# Substitutions in a minibinder against fungal eIF5A

The target was fungal eukaryotic translation initiation factor 5A (eIF5A).

Target sequence: MATKTGPAERLPQQGWHVSDNEAENVNFETAHAGASLTYPQQCSALRKNGHVVIKGRPCKIIDMSTSKTGKHGHAKVHLVATDIFTNRKYEDISPSTHNMDVPNVTRREYQLINIDDGYLNLMSNDGTSKDDVKLPEGELGEQITAQFEEGKDLMINVVAAMNEEHALSFKEAPQGK

Starting binder sequence: QKFFSESILRRYDREQIERMYYFDIEEYREVERRLREVERRIEAGEDTEELREDKYDLQEDLYYLQKEIELYARFLQ

Backbone model:
Amino acid sequence: MATKTGPAERLPQQGWHVSDNEAENVNFETAHAGASLTYPQQCSALRKNGHVVIKGRPCKIIDMSTSKTGKHGHAKVHLVATDIFTNRKYEDISPSTHNMDVPNVTRREYQLINIDDGYLNLMSNDGTSKDDVKLPEGELGEQITAQFEEGKDLMINVVAAMNEEHALSFKEAPQGK
Amino acid sequence: QKFFSESILRRYDREQIERMYYFDIEEYREVERRLREVERRIEAGEDTEELREDKYDLQEDLYYLQKEIELYARFLQ
């Protein structure tokens, strides 16, 4: 049983050694087994253009306002947000001092190598292939297909959150890439 | 009547309103506790204009919290 000794506030990185942190290696393996899709954040710390989970969906905050009952009450925060994948609008209300879940959102760029049977064949900077991302439906998918068939070199922006992963935008690759 | 109608709450679902309902109940209890303390100080002889204003403000807060709690309760019905 260990009282956690607080680390010194700004330690130099000890990056070549697992110092007294056998837990650091254990955390990697244990975190893989129980990695969190979200983390808690006090509602008052949320910001416009940040992220929040509403009704189980990863959302981007587009508006925030506060209200308060009387002179001694605590503030309530009114949130308007959109699902980052579906663009569906959500609203939530929470006391400013309560925690809300914030999704871990990752964004990566991949080079488009091929479109095969409705899937994007992607390559990362290190040459690793990724072939499990679907071609988006609608106009985005049509534009990707049309420009790829024109012979353009495309970079695909893939966003992952809460066990979902989708191509959400693209651009023509810079010259020399 | 329109100002306190359930139509204002249609933008939220039952779970969201329940959270606000229980939050307001806890706020009511805390404001009540503070009001009792202010009343005790006044009765004990610390009767200042500042404390009388606090008493009035706390009483007013209880009134508005009660109305809000009643609104949530009707929605959760």

All structures and effects on binding came from computed models of the complex, not from measurements.

## Asp13 to Leu and Glu68 to Tyr

Relative to the starting binder, the first parent, Asp13 to Leu with Glu68 to Tyr was predicted to bind far worse. Asp13 had formed a salt bridge with target Lys55, while Glu68 had paired with target Lys76 and hydrogen-bonded to target Thr69. Removing both acids may have been costly, but the candidate could not be placed reliably.

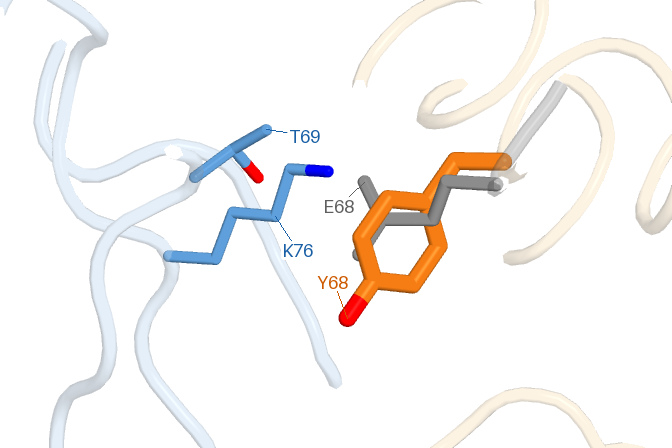
Glu68 to Tyr, with the old side chain gray, the new one orange, and target Thr69 and Lys76 blue. These views use one predicted model apiece and draw its polar contacts as dashes; the discussion ignores those that don't recur across predictions.

## Tyr12 to Phe and Glu68 to Thr

Predicted binding held with Tyr12 to Phe and Glu68 to Thr, and the parent stayed. In the binder's loop, Phe12 lost the hydrogen bond to target His78 but packed against it and target Glu91 to Ile93. Thr68 gave up the salt bridge and only grazed target Thr69. New contacts with target Ser67 and His98 may have compensated.

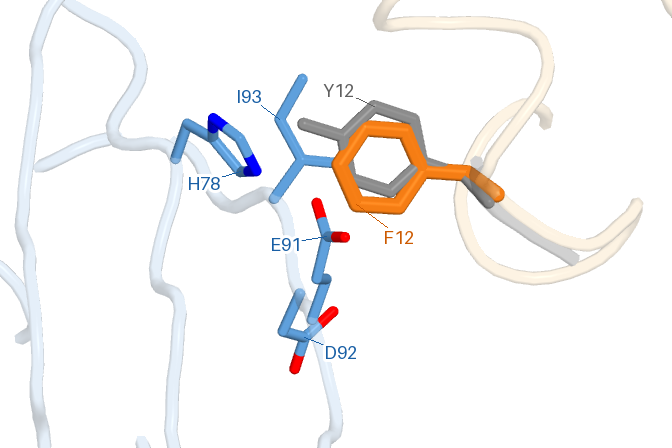
Tyr12 to Phe beside target His78, Glu91, Asp92 and Ile93.

## Gln16 to Leu and Tyr72 to Trp

Gln16 to Leu with Tyr72 to Trp was expected to leave the binder much less able to bind, and was dropped. Gln16 had hydrogen-bonded to the target's Asp92 and Glu91 backbone, and Tyr72 to target Lys76. Leucine's side chain cannot make such bonds and tryptophan lacks the hydroxyl, though no dependable pose emerged to support that explanation.

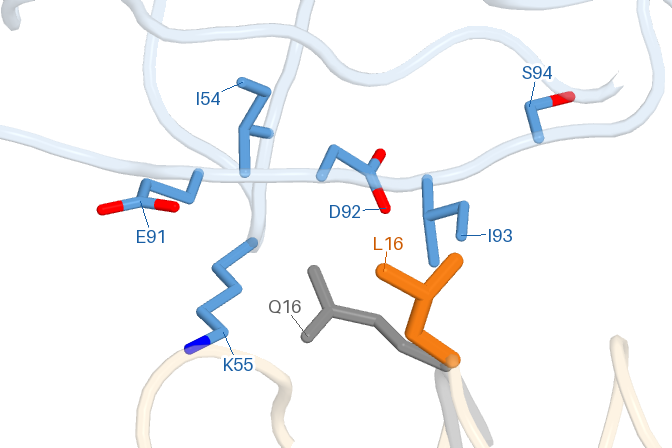
Gln16 to Leu, overlaid on the parent's pose, near target Lys55, Glu91 and Asp92.

## Val31 to Ile and Leu58 to Tyr

With Val31 to Ile and Leu58 to Tyr, the complex was predicted to form more readily, and this candidate became the parent. From helix 2, Ile31 packed against target His72, which valine had only brushed. From helix 3, Tyr58 kept leucine's contact with that histidine, while binder Arg34 eased away. The larger side chains plausibly enclosed the ring better, though neither was tested alone.

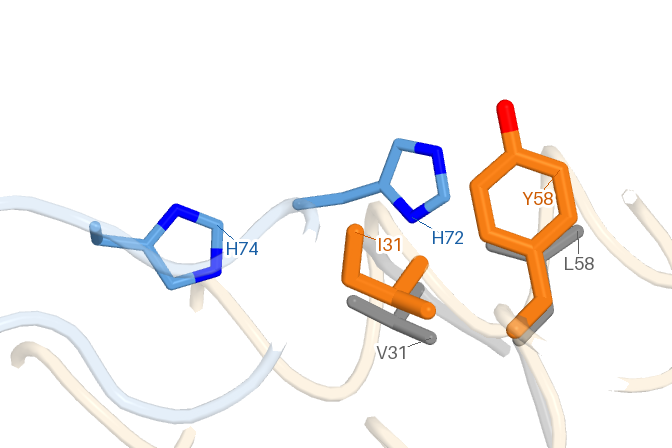
Val31 to Ile and Leu58 to Tyr near target His72 and His74.

## Phe3 to Gly and Glu26 to Gly

On this prediction, Phe3 to Gly with Glu26 to Gly made binding stronger, and both were carried forward. Neither position, in the binder's N-terminal loop and helix 2 respectively, touched the target consistently before or after, so the contacts did not explain the gain.

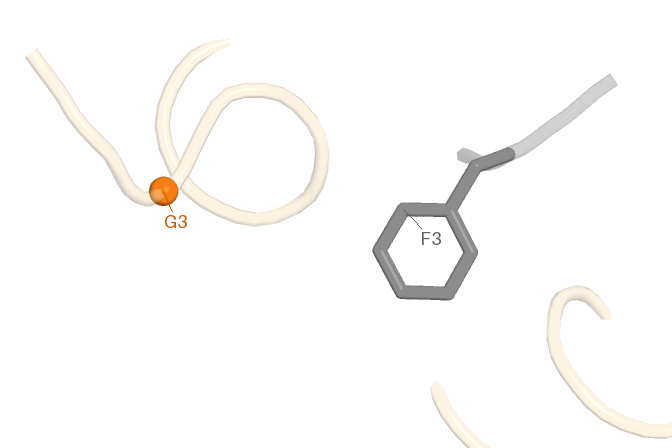
Phe3 to Gly, with the old binder overlaid on the new pose and no target residue close enough to draw.

## Asp61 to Asn and Glu68 to Met

Applied to the parent, Asp61 to Asn with Glu68 to Met disfavored modelled binding and was not kept. From helix 3, Asp61 had hydrogen-bonded to the target's His72 side chain and the backbone of its Lys71 and His72. Asn61 bonded only to target backbone, from Thr69 to Lys71, and Met68 made no lasting contact. Two acids had gone from beside a lysine-rich stretch, and either could have mattered.

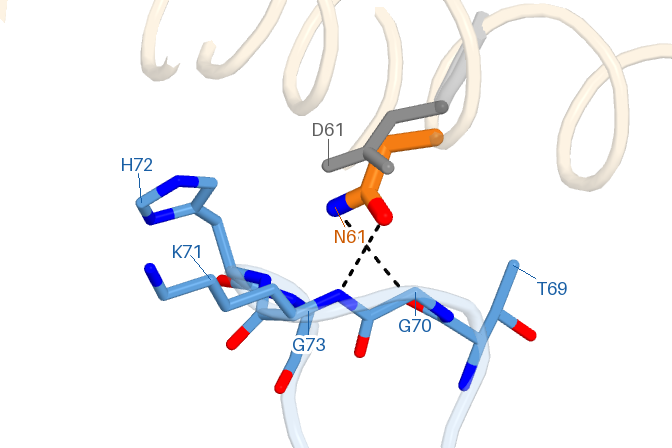
Asp61 to Asn beside target Thr69 through Gly73.

## Glu27 to Asp and Glu68 to Ala

Compared with the parent, Glu27 to Asp with Glu68 to Ala was computed to bind far worse and was discarded. Asp27 preserved the contacts with target His74, whereas Ala68 reached neither target Thr69 nor Lys76. The pose shifted, and binder Tyr72 also let go of that lysine. This pointed toward position 68 without clearing the shorter acid at 27.

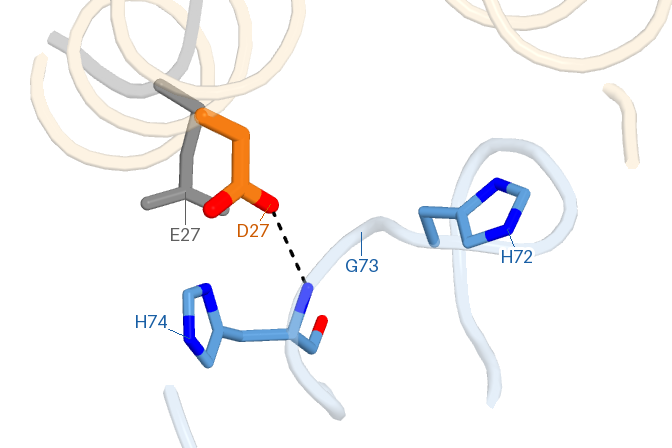
Glu27 to Asp beside target His72, Gly73 and His74.

## Tyr12 to Leu and Leu71 to Arg

Predicted binding improved with Tyr12 to Leu and Leu71 to Arg, giving a new parent. Leu12 left target His78 but still lay against the target's Glu91 to Ile93 strand, while binder position 71 stayed out of steady contact. Binder Lys2 gained a backbone hydrogen bond to target Ser67, and binder Phe4 settled against target Thr66 and Ser67. These gains perhaps outweighed the binder's loss of Glu68 packing and the Tyr72 hydrogen bond.

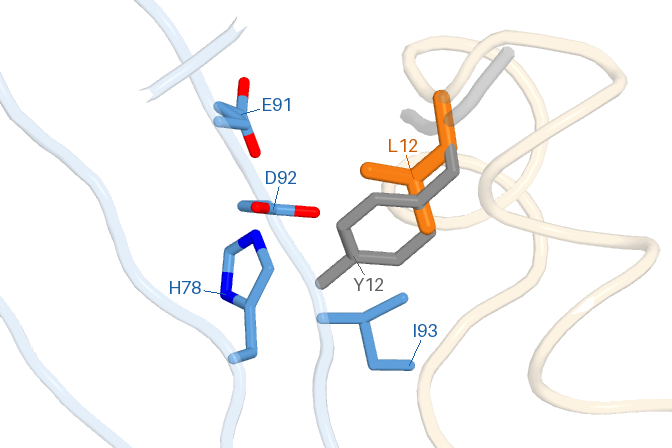
Tyr12 to Leu beside target His78, Glu91, Asp92 and Ile93.

## Glu27 to Leu and Glu68 to Asp

The candidate with Glu27 to Leu and Glu68 to Asp was expected to be less able to bind, and was set aside. Leu27 traded hydrogen bonds to the side chain and backbone of target His74 for packing against target Gly73. Asp68 still bonded to target Thr69 but lost the salt bridge, presumably for lack of reach.

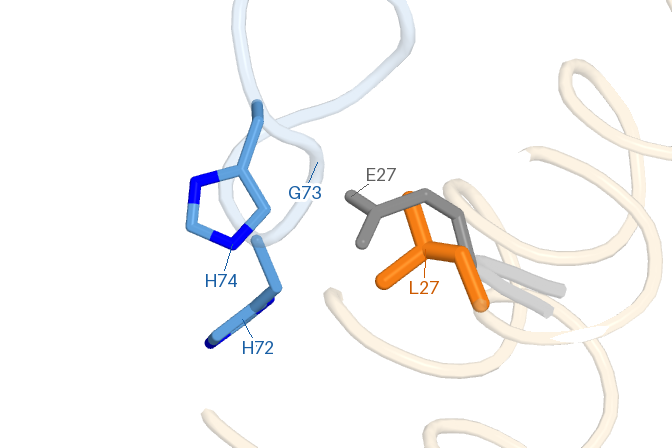
Glu27 to Leu beside target His72, Gly73 and His74.

## Asp24 to Ser and Asp54 to Glu

After Asp24 to Ser and Asp54 to Glu, the complex was predicted to form about as readily, so the parent remained. Ser24 lost the salt bridge to target Lys76, but binder Glu27, a helical turn away, picked one up and may have covered the loss. Binder position 54 had no stable contact with either acid in place.

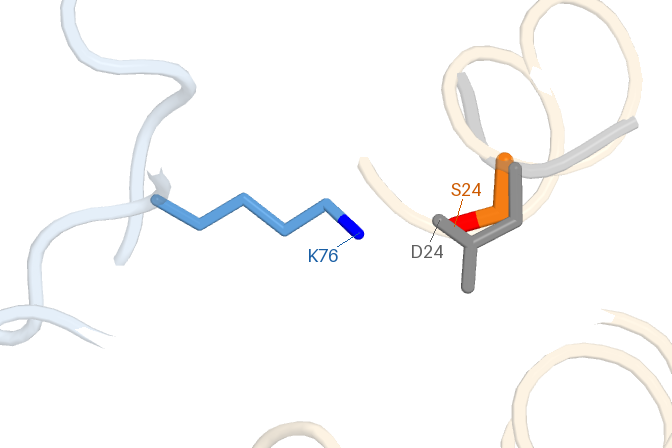
Asp24 to Ser near target Lys76, with the old binder overlaid on the new pose.

## Ile31 to Asn and Arg34 to Thr

In the model, Ile31 to Asn with Arg34 to Thr made binding little different, and neither was adopted. Asn31 only skimmed target His72, and Thr34 lost arginine's marginal contact with it. Close packing from position 31 therefore seemed dispensable, at least with binder Tyr58 present.

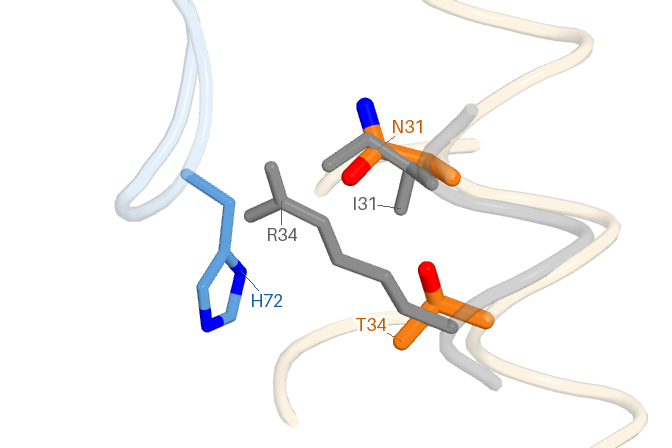
Ile31 to Asn and Arg34 to Thr near target His72.

## Leu12 to Phe and Leu65 to Val

Introduced into the parent, Leu12 to Phe with Leu65 to Val disfavored predicted binding and was dropped. Phe12 added contact with target His78, but binder Gln16 stopped packing against target Asp92, and the shorter Val65 scarcely reached target Thr69. Since Phe12 had been tolerated earlier, valine was the likelier cause, although that comparison had been against tyrosine.

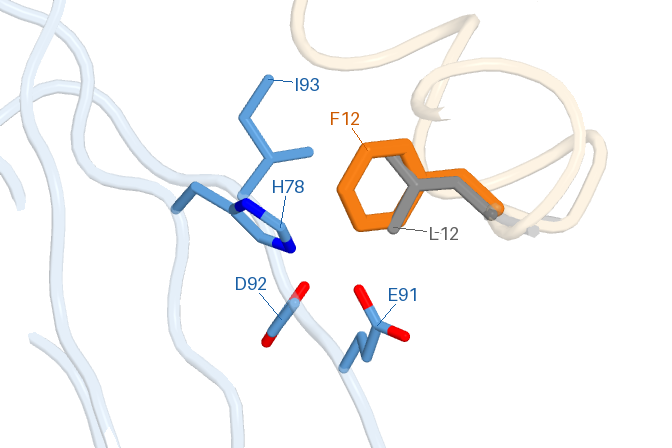
Leu12 to Phe beside target His78, Glu91, Asp92 and Ile93.

## Arg11 to Gln and Ile31 to Met

Arg11 to Gln with Ile31 to Met was predicted to bind about as well as the parent, which was retained. In helix 1, Gln11 still rested against target Glu91 without the salt bridge, suggesting that this charge pair contributed little. Met31 maintained contact with target His72, while binder Glu27 lost its packing against target His74.

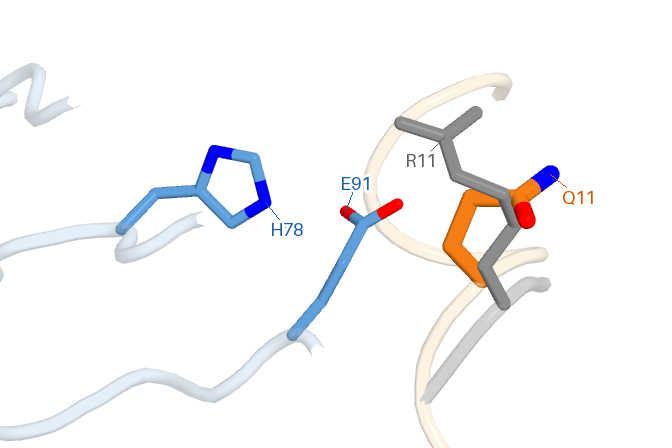
Arg11 to Gln near target His78 and Glu91.

## Phe23 to Lys and Tyr64 to Ala

Computed binding worsened sharply with Phe23 to Lys and Tyr64 to Ala, and the parent stood. From helix 2, Phe23 had packed against target His74, Lys76, Pro95 and His98, and lysine kept only the proline. Binder position 64 merely grazed target Thr69 either way. Replacing a broad aromatic face with a positive charge beside a target lysine seemed the likelier problem, though it was not isolated.

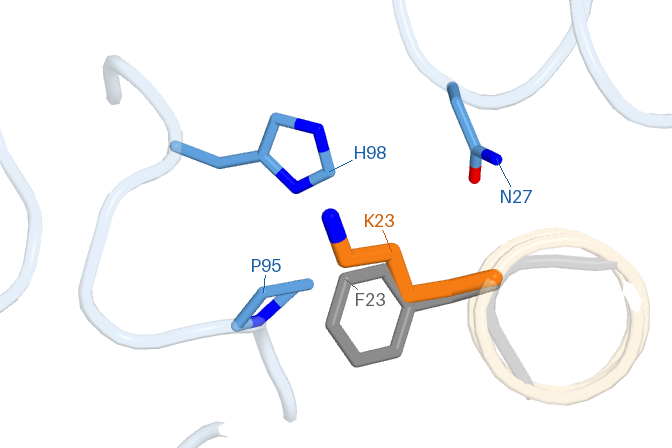
Phe23 to Lys near target Asn27, Pro95 and His98, with the old binder overlaid on the new pose.

## Gly3 to Thr and Arg11 to His

Gly3 to Thr with Arg11 to His was expected to leave the binder about as able to bind, and was not carried forward. Thr3, like glycine, brushed target Ser67, and His11 replaced the salt bridge to target Glu91 with a hydrogen bond. A new backbone bond from binder Lys2 to target Lys68 may have offset reduced packing by binder Phe23.

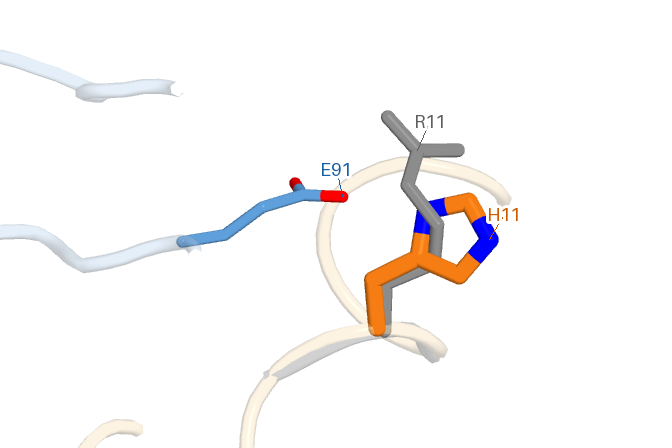
Arg11 to His near target Glu91, with the old binder overlaid on the new pose.

## Arg34 to Glu and Glu68 to Arg

With Arg34 to Glu and Glu68 to Arg, the complex was predicted to form much less readily, and the candidate was rejected. Glu34 lost only a glancing contact with target His72. Arg68 still hydrogen-bonded to target Thr69 but put a positive charge beside target Lys76. Repulsion may explain why the pose shifted and the binder's Lys2, Phe4 and Leu65 all lost contacts.

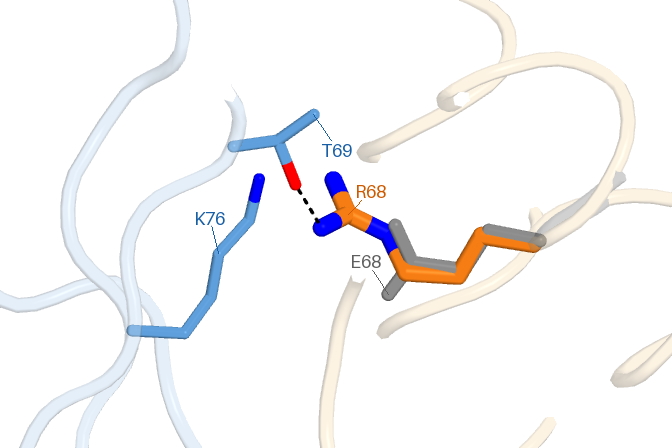
Glu68 to Arg near target Thr69 and Lys76, with the old binder overlaid on the new pose.

## Tyr64 to Arg and Glu68 to Leu

As modelled, Tyr64 to Arg with Glu68 to Leu made binding weaker, leaving the parent in place. Arg64 only skirted target Thr69 and Gly70. Leu68 packed against that threonine but made neither the hydrogen bond nor the salt bridge, and apparently nothing elsewhere made up for them.

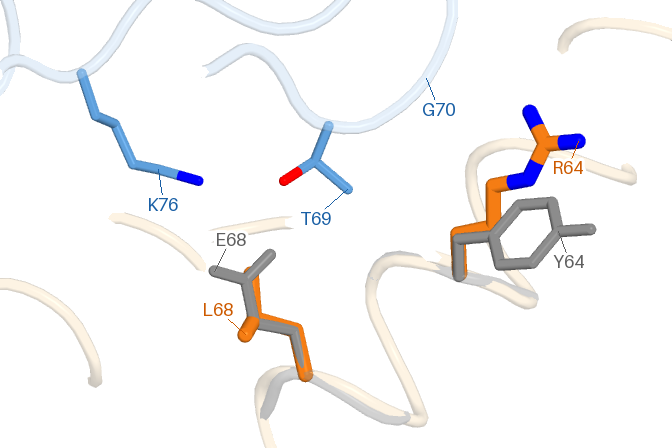
Tyr64 to Arg and Glu68 to Leu near target Thr69, Gly70 and Lys76, with the old binder overlaid on the new pose.

## The best design and what the predictions favored

The best design combined Phe3 to Gly, Tyr12 to Leu, Glu26 to Gly, Val31 to Ile, Leu58 to Tyr and Leu71 to Arg. It was predicted to bind far better than the start, through a confidently modelled interface.

Final binder sequence: QKGFSESILRRLDREQIERMYYFDIGEYREIERRLREVERRIEAGEDTEELREDKYDYQEDLYYLQKEIERYARFLQ

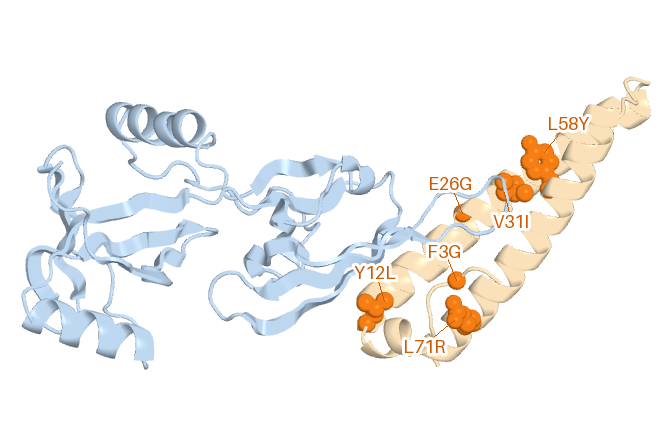
The final complex, with the target pale blue, the binder pale orange and side chains that differ from the start as orange spheres.

The predictions favored a binder that met this target's lysines with acids: Asp13 at target Lys55, Asp57 at target Lys71, and Asp24 and Glu68 at target Lys76. Binder Glu27 and Asp61 hydrogen-bonded to the target's His74 and His72 respectively, while binder Gln16 and Arg19 supplied polar partners for target Asp92.

For packing, they favored the binder's aromatic Phe23 near target Pro95, Tyr58 and Ile31 at target His72, and Leu65 at target Thr69. The binder's hydrophobic Phe4, Leu12 and Met20 covered the target strands around Ile93. Binder positions 11, 31 and 34 tolerated some variety, as did 24 when a neighboring acid took over.

Because substitutions came in pairs, and some of these positions were never varied, individual preferences remained inferences. The models argued against removing the binder's ring at 23, shortening its Leu65, or stripping its polar contacts at 13, 16, 27 and 61. They also argued for keeping its Glu68 and avoiding a positive charge there: every candidate that replaced it fared worse, except the threonine one, which gained contacts elsewhere.